# Shaping an antibody Fv against vacuolar sorting protein 39 domain 2

The site on vacuolar sorting protein 39 domain 2 posed a problem of mixed chemistry. Its loops, strands and helices set acidic side chains and polar backbone groups beside nonpolar ones. A binder covering such a surface must shield the nonpolar atoms from water while supplying new partners for the polar groups it buries.

Target sequence: MCCECGHVPCMAGCPNAREEAQAGICADCAQPIYHGEEMVDIDGTLYHLECVERMSTVELLALMGYTVCAAET

Starting Fv: VH: EVQLLESGGGLVQPGGSLRLSCAASGFTFSDYLMAWVRQAPGKGLEWVSRINNIVDSTHYADSVKGRFTISRDNSKNTLYLQMNSLRAEDTAVYYCAGFRLYFTDGGQLYTKGGFEHWGQGTLVTVSS VL: DIQMTQSPSSLSASVGDRVTITCRASQSNRNWVAWYQQKPGKAPKLLIYKASSLETGVPSRFSGSGSGTEFSLTISGLQPDDFATYYCQQQYGSDITFGQGTKVEIK

Folding the sequences together gives this model.
């Protein structure tokens, strides 16, 4: 939630609505992460918290560098 | 020269399967989030599926979930759409589209926020 | 479901006119809307990204505006080459959504 206007994202005319008020780009949705939004930084790659919360377990494991594989005999 | 070239369309009966391919050239394919977008005759654009290039994630429109599978092979610069259990309402021109998403020299992820590259489409017709 | 409502569905205008196409989201989003032009038998072409940024090679008579839930594409000084259908596009979560399109006909 924006600390100036109380919206996510900030409304037009809000000081935080300008592009320079971004923390970066979410690697999942490819949309901006505005200052004040909840986010996760995983090894320098930024994500909206809500994008991570919507990932499957397999997708989240892959972000952490784990690979699902078949059991070997 | 940037090119996206779809192939694999054709006439198929309901319940059948097709595999679409999209061959990319003239740009760094691995920098692109890729999508399939379809357009039924005389209708608007409808997103079908997307596959991310930074993270291992895929997403589907509700109308195709469980029937269609998107995949990519960066070593071949190719995007795929496996379409199973086809229905008459899947009849459309299928476009391949690219959305650049990449890390700058400063380590920040960057994009314009739109699909910059489009193929000319391949027609899929599902009818008896 | 989150929807992207585009209006009008069609319009007719004369060369030189100013036309405005509106796209409304059912909920506020991250303010990045893209606009596409599609001519008959052709693939869509990106015109505007990030609500208001003009894509390279697109004439300056095209402009985009808006934030929150309401976004607009304006063509100032309509030309014969602008006969086409226009689509807005945005994302909700992981899903991509297009408006239903606006057909612009030149009188």
């Amino acid at each position: 939630m924006c600390c100036e206007c109380g919206h996510v994202p900030c409304m037009a005319g809000c000081p935080n609505a300008r592009e320079e008020a971004q923390a970066g780009i979410c690697a999942d949705c490819a949309q901006p992460i505005y200052h004040g939004e909840e986010m996760v930084d995983i090894d320098g790659t930024l994500y909206h918290l809500e994008c991570v919360e919507r990932m499957s377990t397999v997708e989240l494991l892959a972000l952490m560098g784990y690979t699902v594989c078949a059991a070997e005999t | 020269e940037v090119q996206l070239l779809e192939s694999g369309g054709g006439l198929v009966q309901p319940g059948g399967s097709l595999r679409l391919s999209c061959a990319a050239s003239g740009f760094t394919f691995s920098d692109y989030l890729m999508a399939w977008v379809r357009q039924a005759p005389g209708k608007g654009l409808e997103w079908v599926s997307r596959i991310n290039n930074i993270v291992d994630s895929t997403h589907y429109a509700d109308s195709v979930k469980g029937r269609f599978t998107i995949s990519r092979d960066n070593s071949k610069n190719t995007l795929y759409l496996q379409m199973n259990s086809l229905r008459a309402e899947d009849t459309a021109v299928y476009y391949c589209a690219g959305f650049r998403l990449y890390f700058t020299d400063g380590g920040q992820l960057y994009t314009k926020g739109g699909f910059e590259h489009w193929g000319q489409g391949t027609l899929v017709t599902v009818s008896s | 479901d989150i929807q992207m409502t585009q209006s009008p569905s069609s319009l007719s205008a004369s060369v030189g006119d100013r036309v405005t196409i509106t796209c409304r989201a059912s909920q506020s989003n991250r303010n990045w809307v893209a606009w596409y032009q599609q001519k008959p038998g052709k693939a869509p072409k990106l015109l505007i990204y990030k609500a208001s940024s003009l894509e390279t090679g697109v004439p300056s008579r095209f402009s985009g505006s808006g934030s929150g839930t309401e976004f607009s594409l304006t063509i100032s000084g309509l030309q014969p080459d602008d006969f086409a259908t226009y689509y807005c596009q945005q994302q909700y979560g992981s899903d991509i959504t297009f408006g239903q399109g606006t057909k612009v006909e030149i009188k």

Every structure and every effect on binding described here was predicted by computation, not measured. Each candidate was made from, and compared with, the best design up to that point, called the reference. Binder residues are labelled VH or VL, and numbering runs sequentially along each chain rather than following an antibody scheme.

In the starting model, VH Arg50, Asn52 and Ser57 hydrogen-bonded to the target loop around Asp28. VL Trp32 lay against target Ile25, Gln31 and Pro32, and VL Arg30 formed salt bridges with target Glu37 and Glu50.

## 1. VH Thr111Asn

With VH Thr111Asn, the modelled interface deteriorated sharply. The threonine, in CDR-H3, had only grazed target Ile25 and Ala30, and the asparagine variant could not be placed reliably on the target. Asparagine exchanges a branched, partly nonpolar side chain for an amide, but such faint original contacts did not explain so large a loss. The starting design remained the reference.

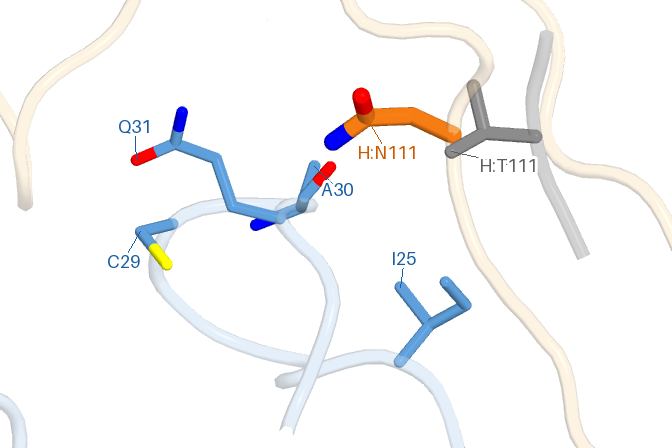
VH Thr111Asn overlaid on the reference pose, with the old side chain in gray, the new one in orange, and target Ile25, Cys29, Ala30 and Gln31 in blue. In every panel, a dashed line is a polar contact in that particular model; the text goes by what most predictions agree on, which may be fewer bonds.

## 2. VL Ser94Val

VL Ser94Val improved the modelled interface. The serine in CDR-L3 had made no lasting contact with the target, whereas valine packed against target Cys29. A small nonpolar side chain suits a cysteine neighbour, and the added packing probably accounted for the gain. This candidate became the reference.

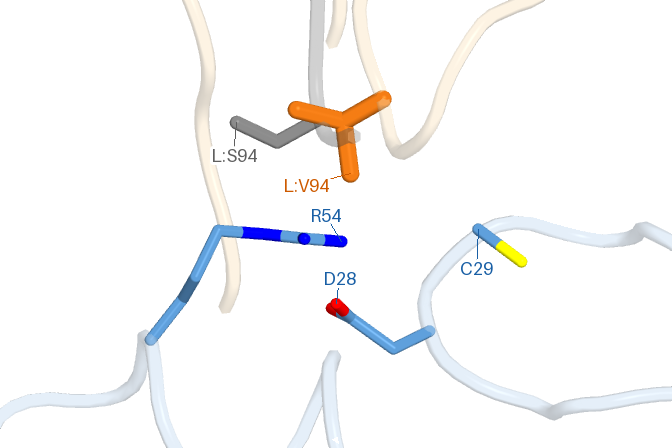
VL Ser94Val beside target Asp28, Cys29 and Arg54.

## 3. VL Gly93Thr

Next door in CDR-L3, VL Gly93Thr caused the modelled interface to deteriorate severely. Glycine had brushed target Cys29, Gln31 and Arg54; with threonine, no dependable binding arrangement emerged. Glycine fits tight spaces and allows backbone angles that branched residues resist, so either crowding or loop strain could have been responsible.

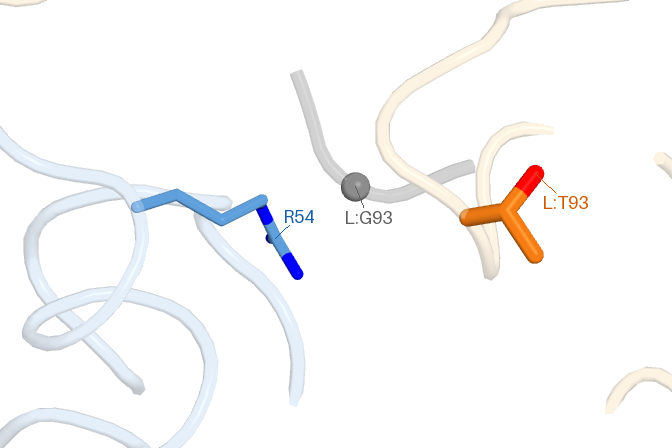
VL Gly93Thr with target Arg54.

## 4. VH Thr111Asn + VL Gly93Thr

When VH Thr111Asn + VL Gly93Thr were combined, the modelled interface again deteriorated greatly. The light contacts of VH Thr111 with target Ile25 and Ala30, and of VL Gly93 with target Cys29, Gln31 and Arg54, gave way to an uncertain pose. Since the VL mutation had been damaging alone, the pair revealed little about the asparagine.

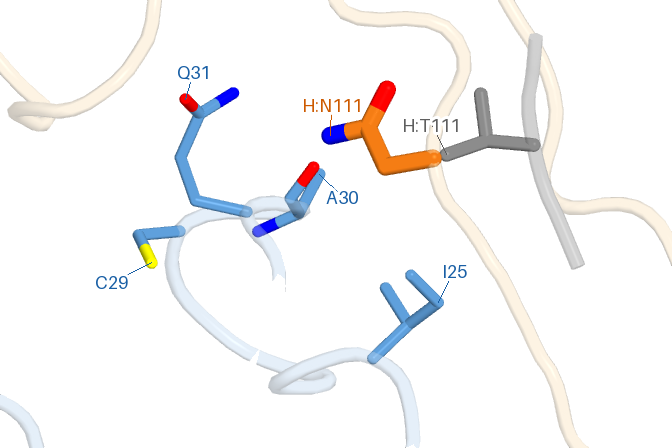
VH Thr111Asn superimposed on the reference pose near target Ile25, Cys29, Ala30 and Gln31.

## 5. VL Arg30His

The modelled interface deteriorated with VL Arg30His. This CDR-L1 arginine had formed salt bridges with target Glu37 and Glu50, hydrogen-bonded to His48 and the Pro32 backbone, and packed against Pro32, Tyr34 and His48. Histidine retained only the packing on target Tyr34 and a backbone hydrogen bond to it. Being shorter and mostly uncharged, it presumably could not stand in for arginine at the acidic patch.

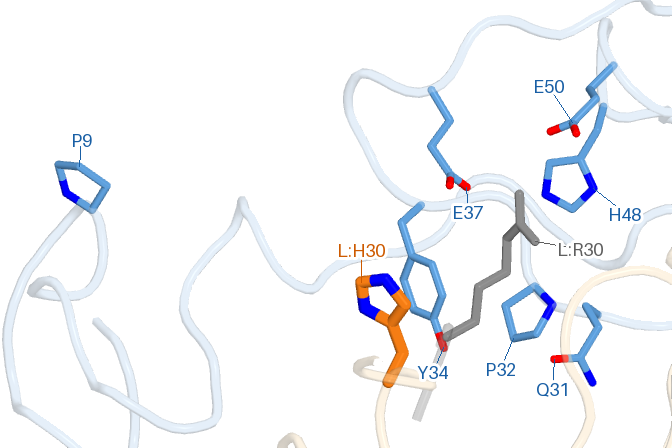
VL Arg30His among target Pro32, Tyr34, Glu37, His48 and Glu50.

## 6. VH Phe99Leu + VL Ser28Gly

VH Phe99Leu + VL Ser28Gly left the modelled interface essentially unchanged. In CDR-H3, phenylalanine had packed against target Ala30, which leucine scarcely reached. In CDR-L1, glycine gave up the serine's marginal contact with target His7 and Val8. Elsewhere, VL Trp32 gained packing on target Gln31 while VL Val94 lost it on target Cys29. These small changes may have offset one another, and neither mutation was kept.

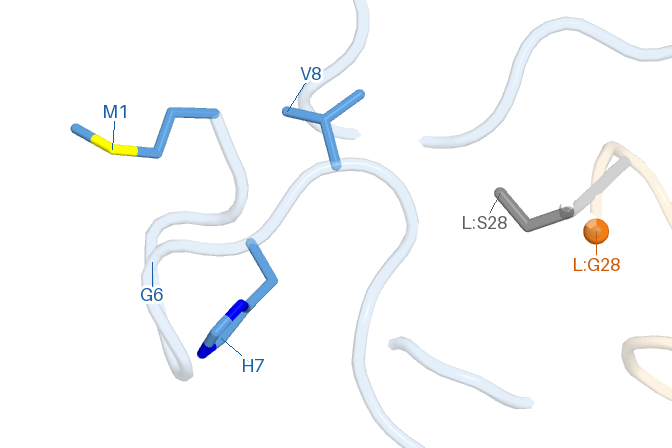
VL Ser28Gly near target Met1, Gly6, His7 and Val8.

## 7. VH Leu109Phe + VH Thr111Tyr

VH Leu109Phe + VH Thr111Tyr brought a steep deterioration of the modelled interface. The leucine had rested on target Ile25 and Ala27, and the threonine had skimmed Ile25 and Ala30. With aromatic rings at both CDR-H3 positions, the Fv found no reliable placement. The rings may have been too bulky, although this candidate could not separate their effects.

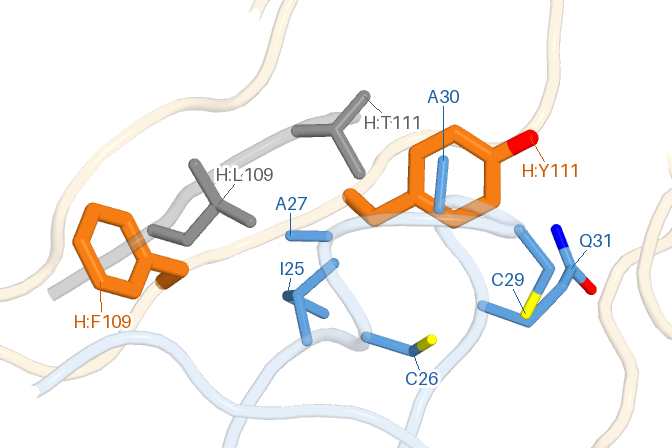
VH Leu109Phe + VH Thr111Tyr overlaid on the reference pose, with target Ile25, Ala27, Ala30 and Gln31.

## 8. VL Gln91Lys

After VL Gln91Lys, the modelled interface deteriorated markedly. Like the CDR-L3 glutamine, lysine hydrogen-bonded to the backbone of target Cys29 and packed against Gln31, but it lacked the hydrogen bond to Gln31. VL Val94 also moved its packing from target Cys29 to Arg54. An amide can both donate and accept hydrogen bonds, whereas lysine's charged tip only donates and is costly to bury, which may explain the size of the loss.

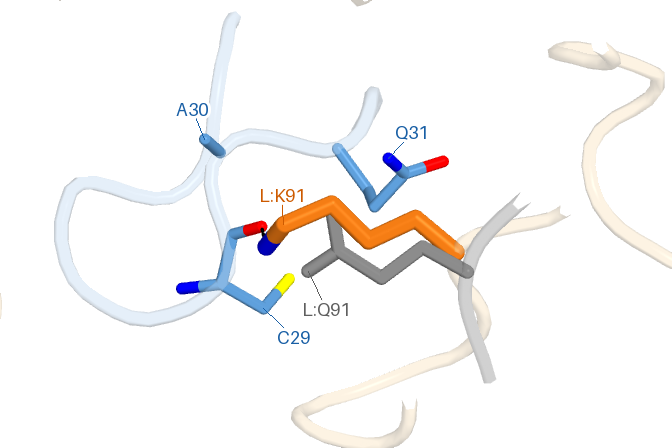
VL Gln91Lys against target Cys29, Ala30 and Gln31.

## 9. VH Asn52Tyr

In CDR-H2, VH Asn52Tyr made the modelled interface deteriorate drastically. Asparagine had hydrogen-bonded to the backbone of target Ala27 and Asp28, and the tyrosine variant yielded no trustworthy pose. A short amide can approach a loop's main chain closely; a large ring probably could not fit the same space or reproduce those bonds.

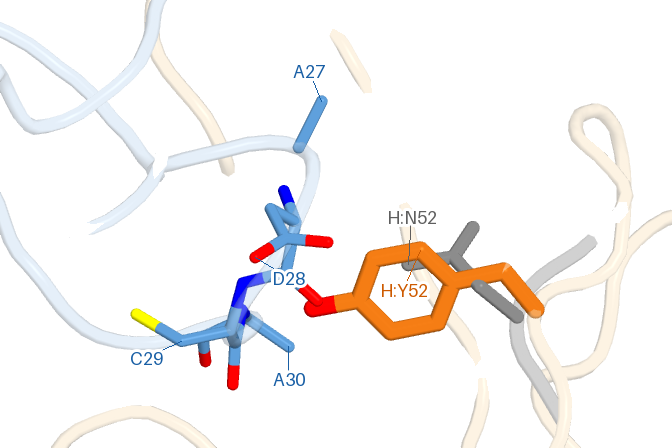
VH Asn52Tyr superimposed on the reference pose beside target Ala27, Asp28, Cys29 and Ala30.

## 10. VL Ser28Thr

The modelled interface held steady with VL Ser28Thr. Serine's glancing contact with target His7 and Val8 disappeared, threonine found no consistent partner, and VL Trp32 gained packing on target Gln31. Together with the earlier glycine substitution, this suggested that the position contributed little. The reference kept its serine.

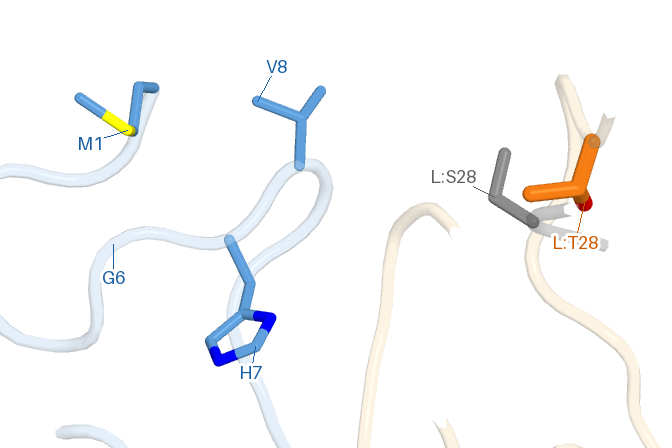
VL Ser28Thr near target Met1, Gly6, His7 and Val8.

## 11. VH Leu33Arg + VH Ser57Trp

With VH Leu33Arg + VH Ser57Trp, the modelled interface deteriorated severely. The CDR-H1 leucine had lain just within reach of target Ala30, and the CDR-H2 serine had hydrogen-bonded to target Asp28. The variant's pose was too uncertain to assign contacts. Losing the hydroxyl, or crowding the target loop with either large side chain, could have caused the decline.

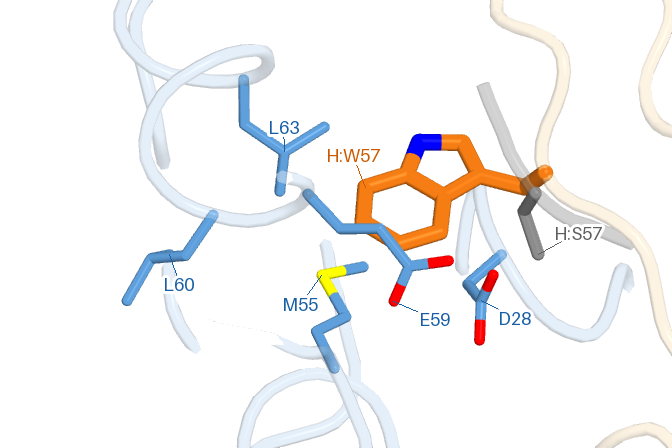
VH Ser57Trp overlaid on the reference pose, with target Asp28, Met55, Glu59, Leu60 and Leu63.

## 12. VH Leu109Asn

VH Leu109Asn produced a large deterioration of the modelled interface. Leucine had covered target Ile25 and Ala27, while the asparagine variant had no well-defined placement. The two residues are similar in size, so the likely cause was a polar amide facing nonpolar side chains that could not hydrogen-bond to it.

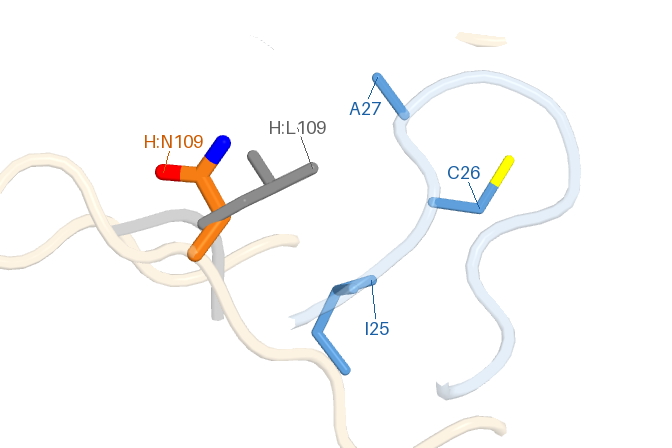
VH Leu109Asn superimposed on the reference pose near target Ile25, Cys26 and Ala27.

## 13. VH Thr111Tyr

Introduced alone, VH Thr111Tyr made the modelled interface deteriorate sharply. Threonine's slight contact with target Ile25 and Ala30 gave way to an unreliable pose, perhaps because the ring lacked room. Tyrosine was thus enough to account for the result of candidate 7, leaving the effect of VH Leu109Phe unknown.

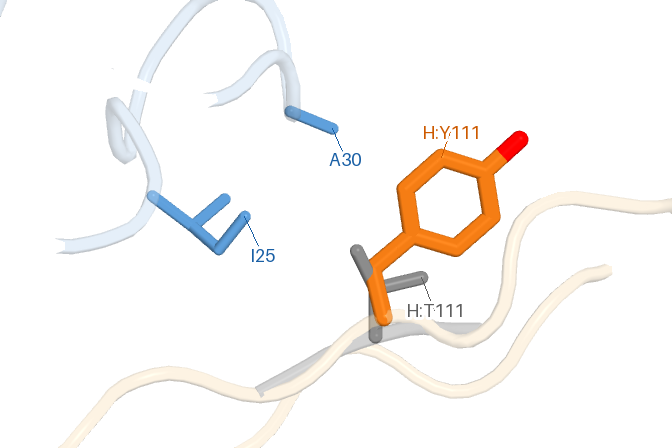
VH Thr111Tyr with target Ile25 and Ala30.

## 14. VL Asn31Ala

VL Asn31Ala made no appreciable difference to the modelled interface. The CDR-L1 asparagine had packed against target Pro9, and alanine packed against target Gln31 instead. The amide therefore appeared dispensable, but its removal offered no advantage. The reference still differed from the start only by VL Ser94Val.

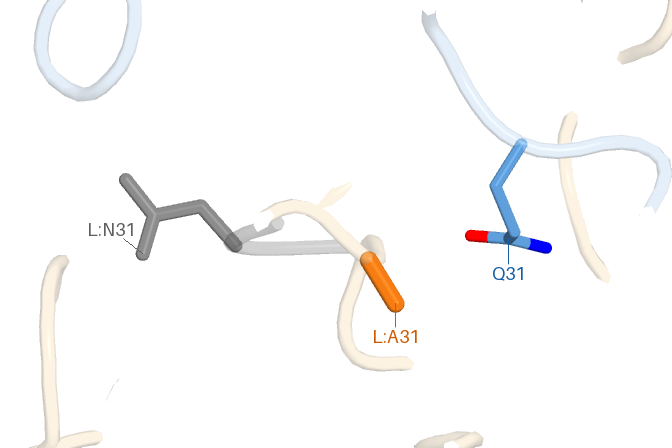
VL Asn31Ala beside target Gln31, with the earlier binder overlaid on the new pose.

## 15. VH Ser57Thr + VH Thr111Asn

With VH Ser57Thr + VH Thr111Asn, the modelled interface improved, and the candidate became the reference. VH Thr57 preserved the serine's hydrogen bond to target Asp28 and added packing on Met55, plausibly through its extra methyl group. VH Asn111 replaced faint contacts with packing on target Ala30 and Gln31 and a backbone-to-backbone hydrogen bond with Ala30.

The pose also shifted. VH Arg50 gained a salt bridge with target Asp28 and packing on Asp28 and Cys29, while VH Ile54 left target Ala27 and VH Val55 left target Tyr47 and Leu63.

The same asparagine had been very damaging in candidate 1, so its effect evidently depended on context. VH Thr57, perhaps helped by VL Val94, may have favored a pose that accommodated it. VH Ser57Thr was never tried alone, however, and neither mutation could be given sole credit.

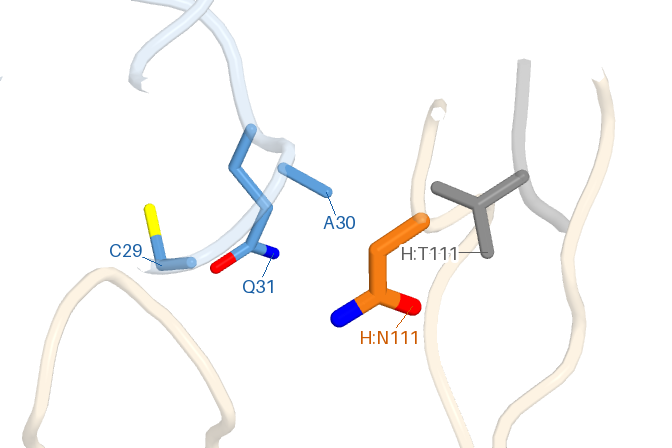
VH Thr111Asn with target Cys29, Ala30 and Gln31, the earlier binder overlaid on the new pose.

## 16. VH Asn52His + VH Asp56Glu

The CDR-H2 pair VH Asn52His + VH Asp56Glu caused the modelled interface to deteriorate greatly. Asparagine had bonded to the backbone of target Ala27 and Asp28, whereas aspartate had hardly touched target Glu59. The variant could not be positioned with confidence. Candidate 9 made a ring at VH position 52 the likelier cause, although the glutamate could have contributed.

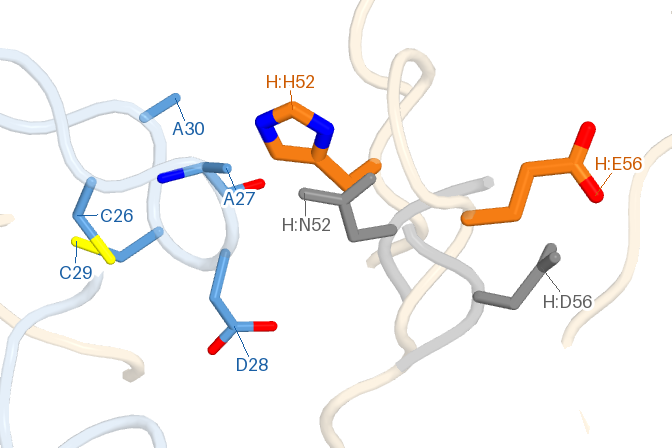
VH Asn52His + VH Asp56Glu near target Cys26 through Ala30.

## 17. VH Tyr102His + VH Asp105Asn

Under VH Tyr102His + VH Asp105Asn, the modelled interface deteriorated steeply. Neither original CDR-H3 residue had held a steady target contact; afterwards histidine still had none, and asparagine merely brushed target Glu4. Yet the pose moved, and VH Arg50 lost its salt bridge, packing and backbone-directed hydrogen bond with target Asp28. It bonded to the target Cys29 backbone instead, while VH Asn52 packed on target Asp28 and VH Val55 on target Tyr47. The mutations may have acted indirectly, by altering the shape of CDR-H3.

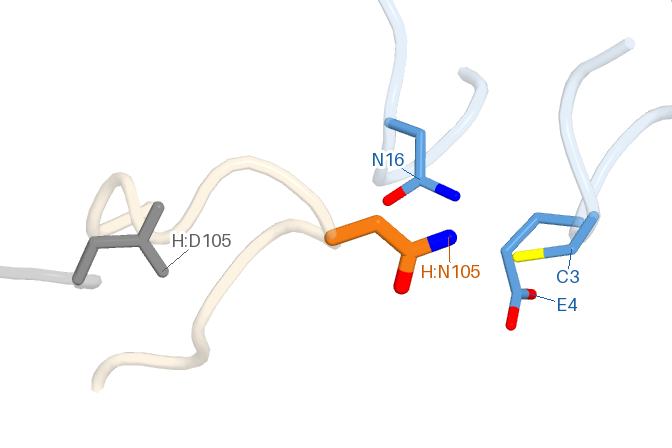
VH Asp105Asn with target Cys3, Glu4 and Asn16, the earlier binder overlaid on the new pose.

## 18. VH Asn111Thr + VL Tyr92Lys

VH Asn111Thr + VL Tyr92Lys made the modelled interface deteriorate. The restored threonine lost the backbone hydrogen bond with target Ala30 and only grazed Ile25 and Ala30. The CDR-L3 tyrosine had packed against target Gln31, Tyr34, Glu37 and His48 and hydrogen-bonded to Glu37, His48 and the Pro32 backbone; lysine just reached Gln31.

In the shifted pose, VH Arg50 lost its salt bridge and packing with target Asp28, and VH Thr58 its hydrogen bond to target Glu59. New contacts of VH Arg50, Ile54 and Val55 with the target loop apparently did not compensate. Either mutation could have contributed, and neither was kept.

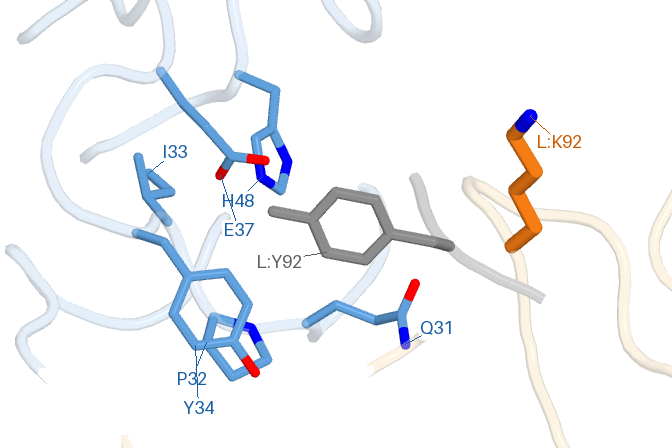
VL Tyr92Lys among target Gln31, Pro32, Tyr34, Glu37 and His48.

## The resulting design

Candidate 15 was the best overall, carrying VH Ser57Thr + VH Thr111Asn + VL Ser94Val. Its modelled interface was greatly improved over the start and was predicted with confidence.

Final Fv: VH: EVQLLESGGGLVQPGGSLRLSCAASGFTFSDYLMAWVRQAPGKGLEWVSRINNIVDTTHYADSVKGRFTISRDNSKNTLYLQMNSLRAEDTAVYYCAGFRLYFTDGGQLYNKGGFEHWGQGTLVTVSS VL: DIQMTQSPSSLSASVGDRVTITCRASQSNRNWVAWYQQKPGKAPKLLIYKASSLETGVPSRFSGSGSGTEFSLTISGLQPDDFATYYCQQQYGVDITFGQGTKVEIK

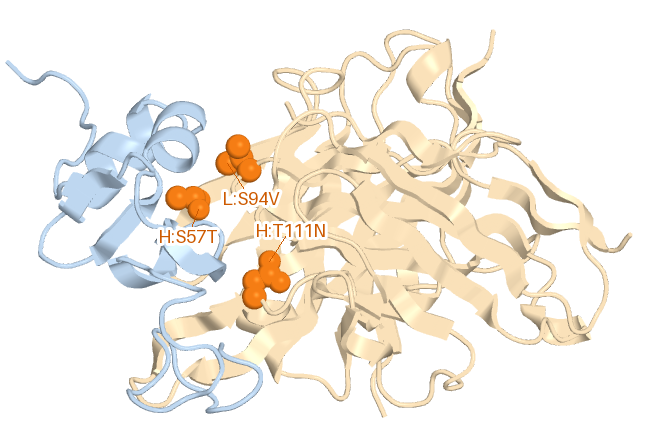
The whole final complex, with the target in pale blue, the binder in pale orange, and side chains that differ from the start as orange spheres.

## What the target asks of a binder

Around target Ala27 and Asp28, the predictions favored compact polar groups supported by a positive charge. VH Asn52 supplied an amide for the target backbone, VH Arg50 paired with the aspartate, and VH Thr57 hydrogen-bonded to it while packing on target Met55. Nearby, VH position 109 was better served by nonpolar leucine than by an amide. Asparagine at VH position 111 was favored only in the design that also carried VH Thr57.

Across target Gln31, Tyr34 and Glu37, the models favored a long cation at VL Arg30 and a neutral amide at VL Gln91, with aromatic packing from VL Trp32 and Tyr92. They also preferred glycine at VL position 93 and a small nonpolar residue at 94, where valine finally lay against target Glu50, Cys51 and Arg54. VL positions 28 and 31 tolerated the small residues tried, without gain.

The predictions argued against rings at VH positions 52 and 111, lysine at VL position 91, threonine at VL position 93, and histidine in place of VL Arg30. They also counselled caution with CDR-H3 residues that made no steady contact, since changing these could still move the whole Fv on its target.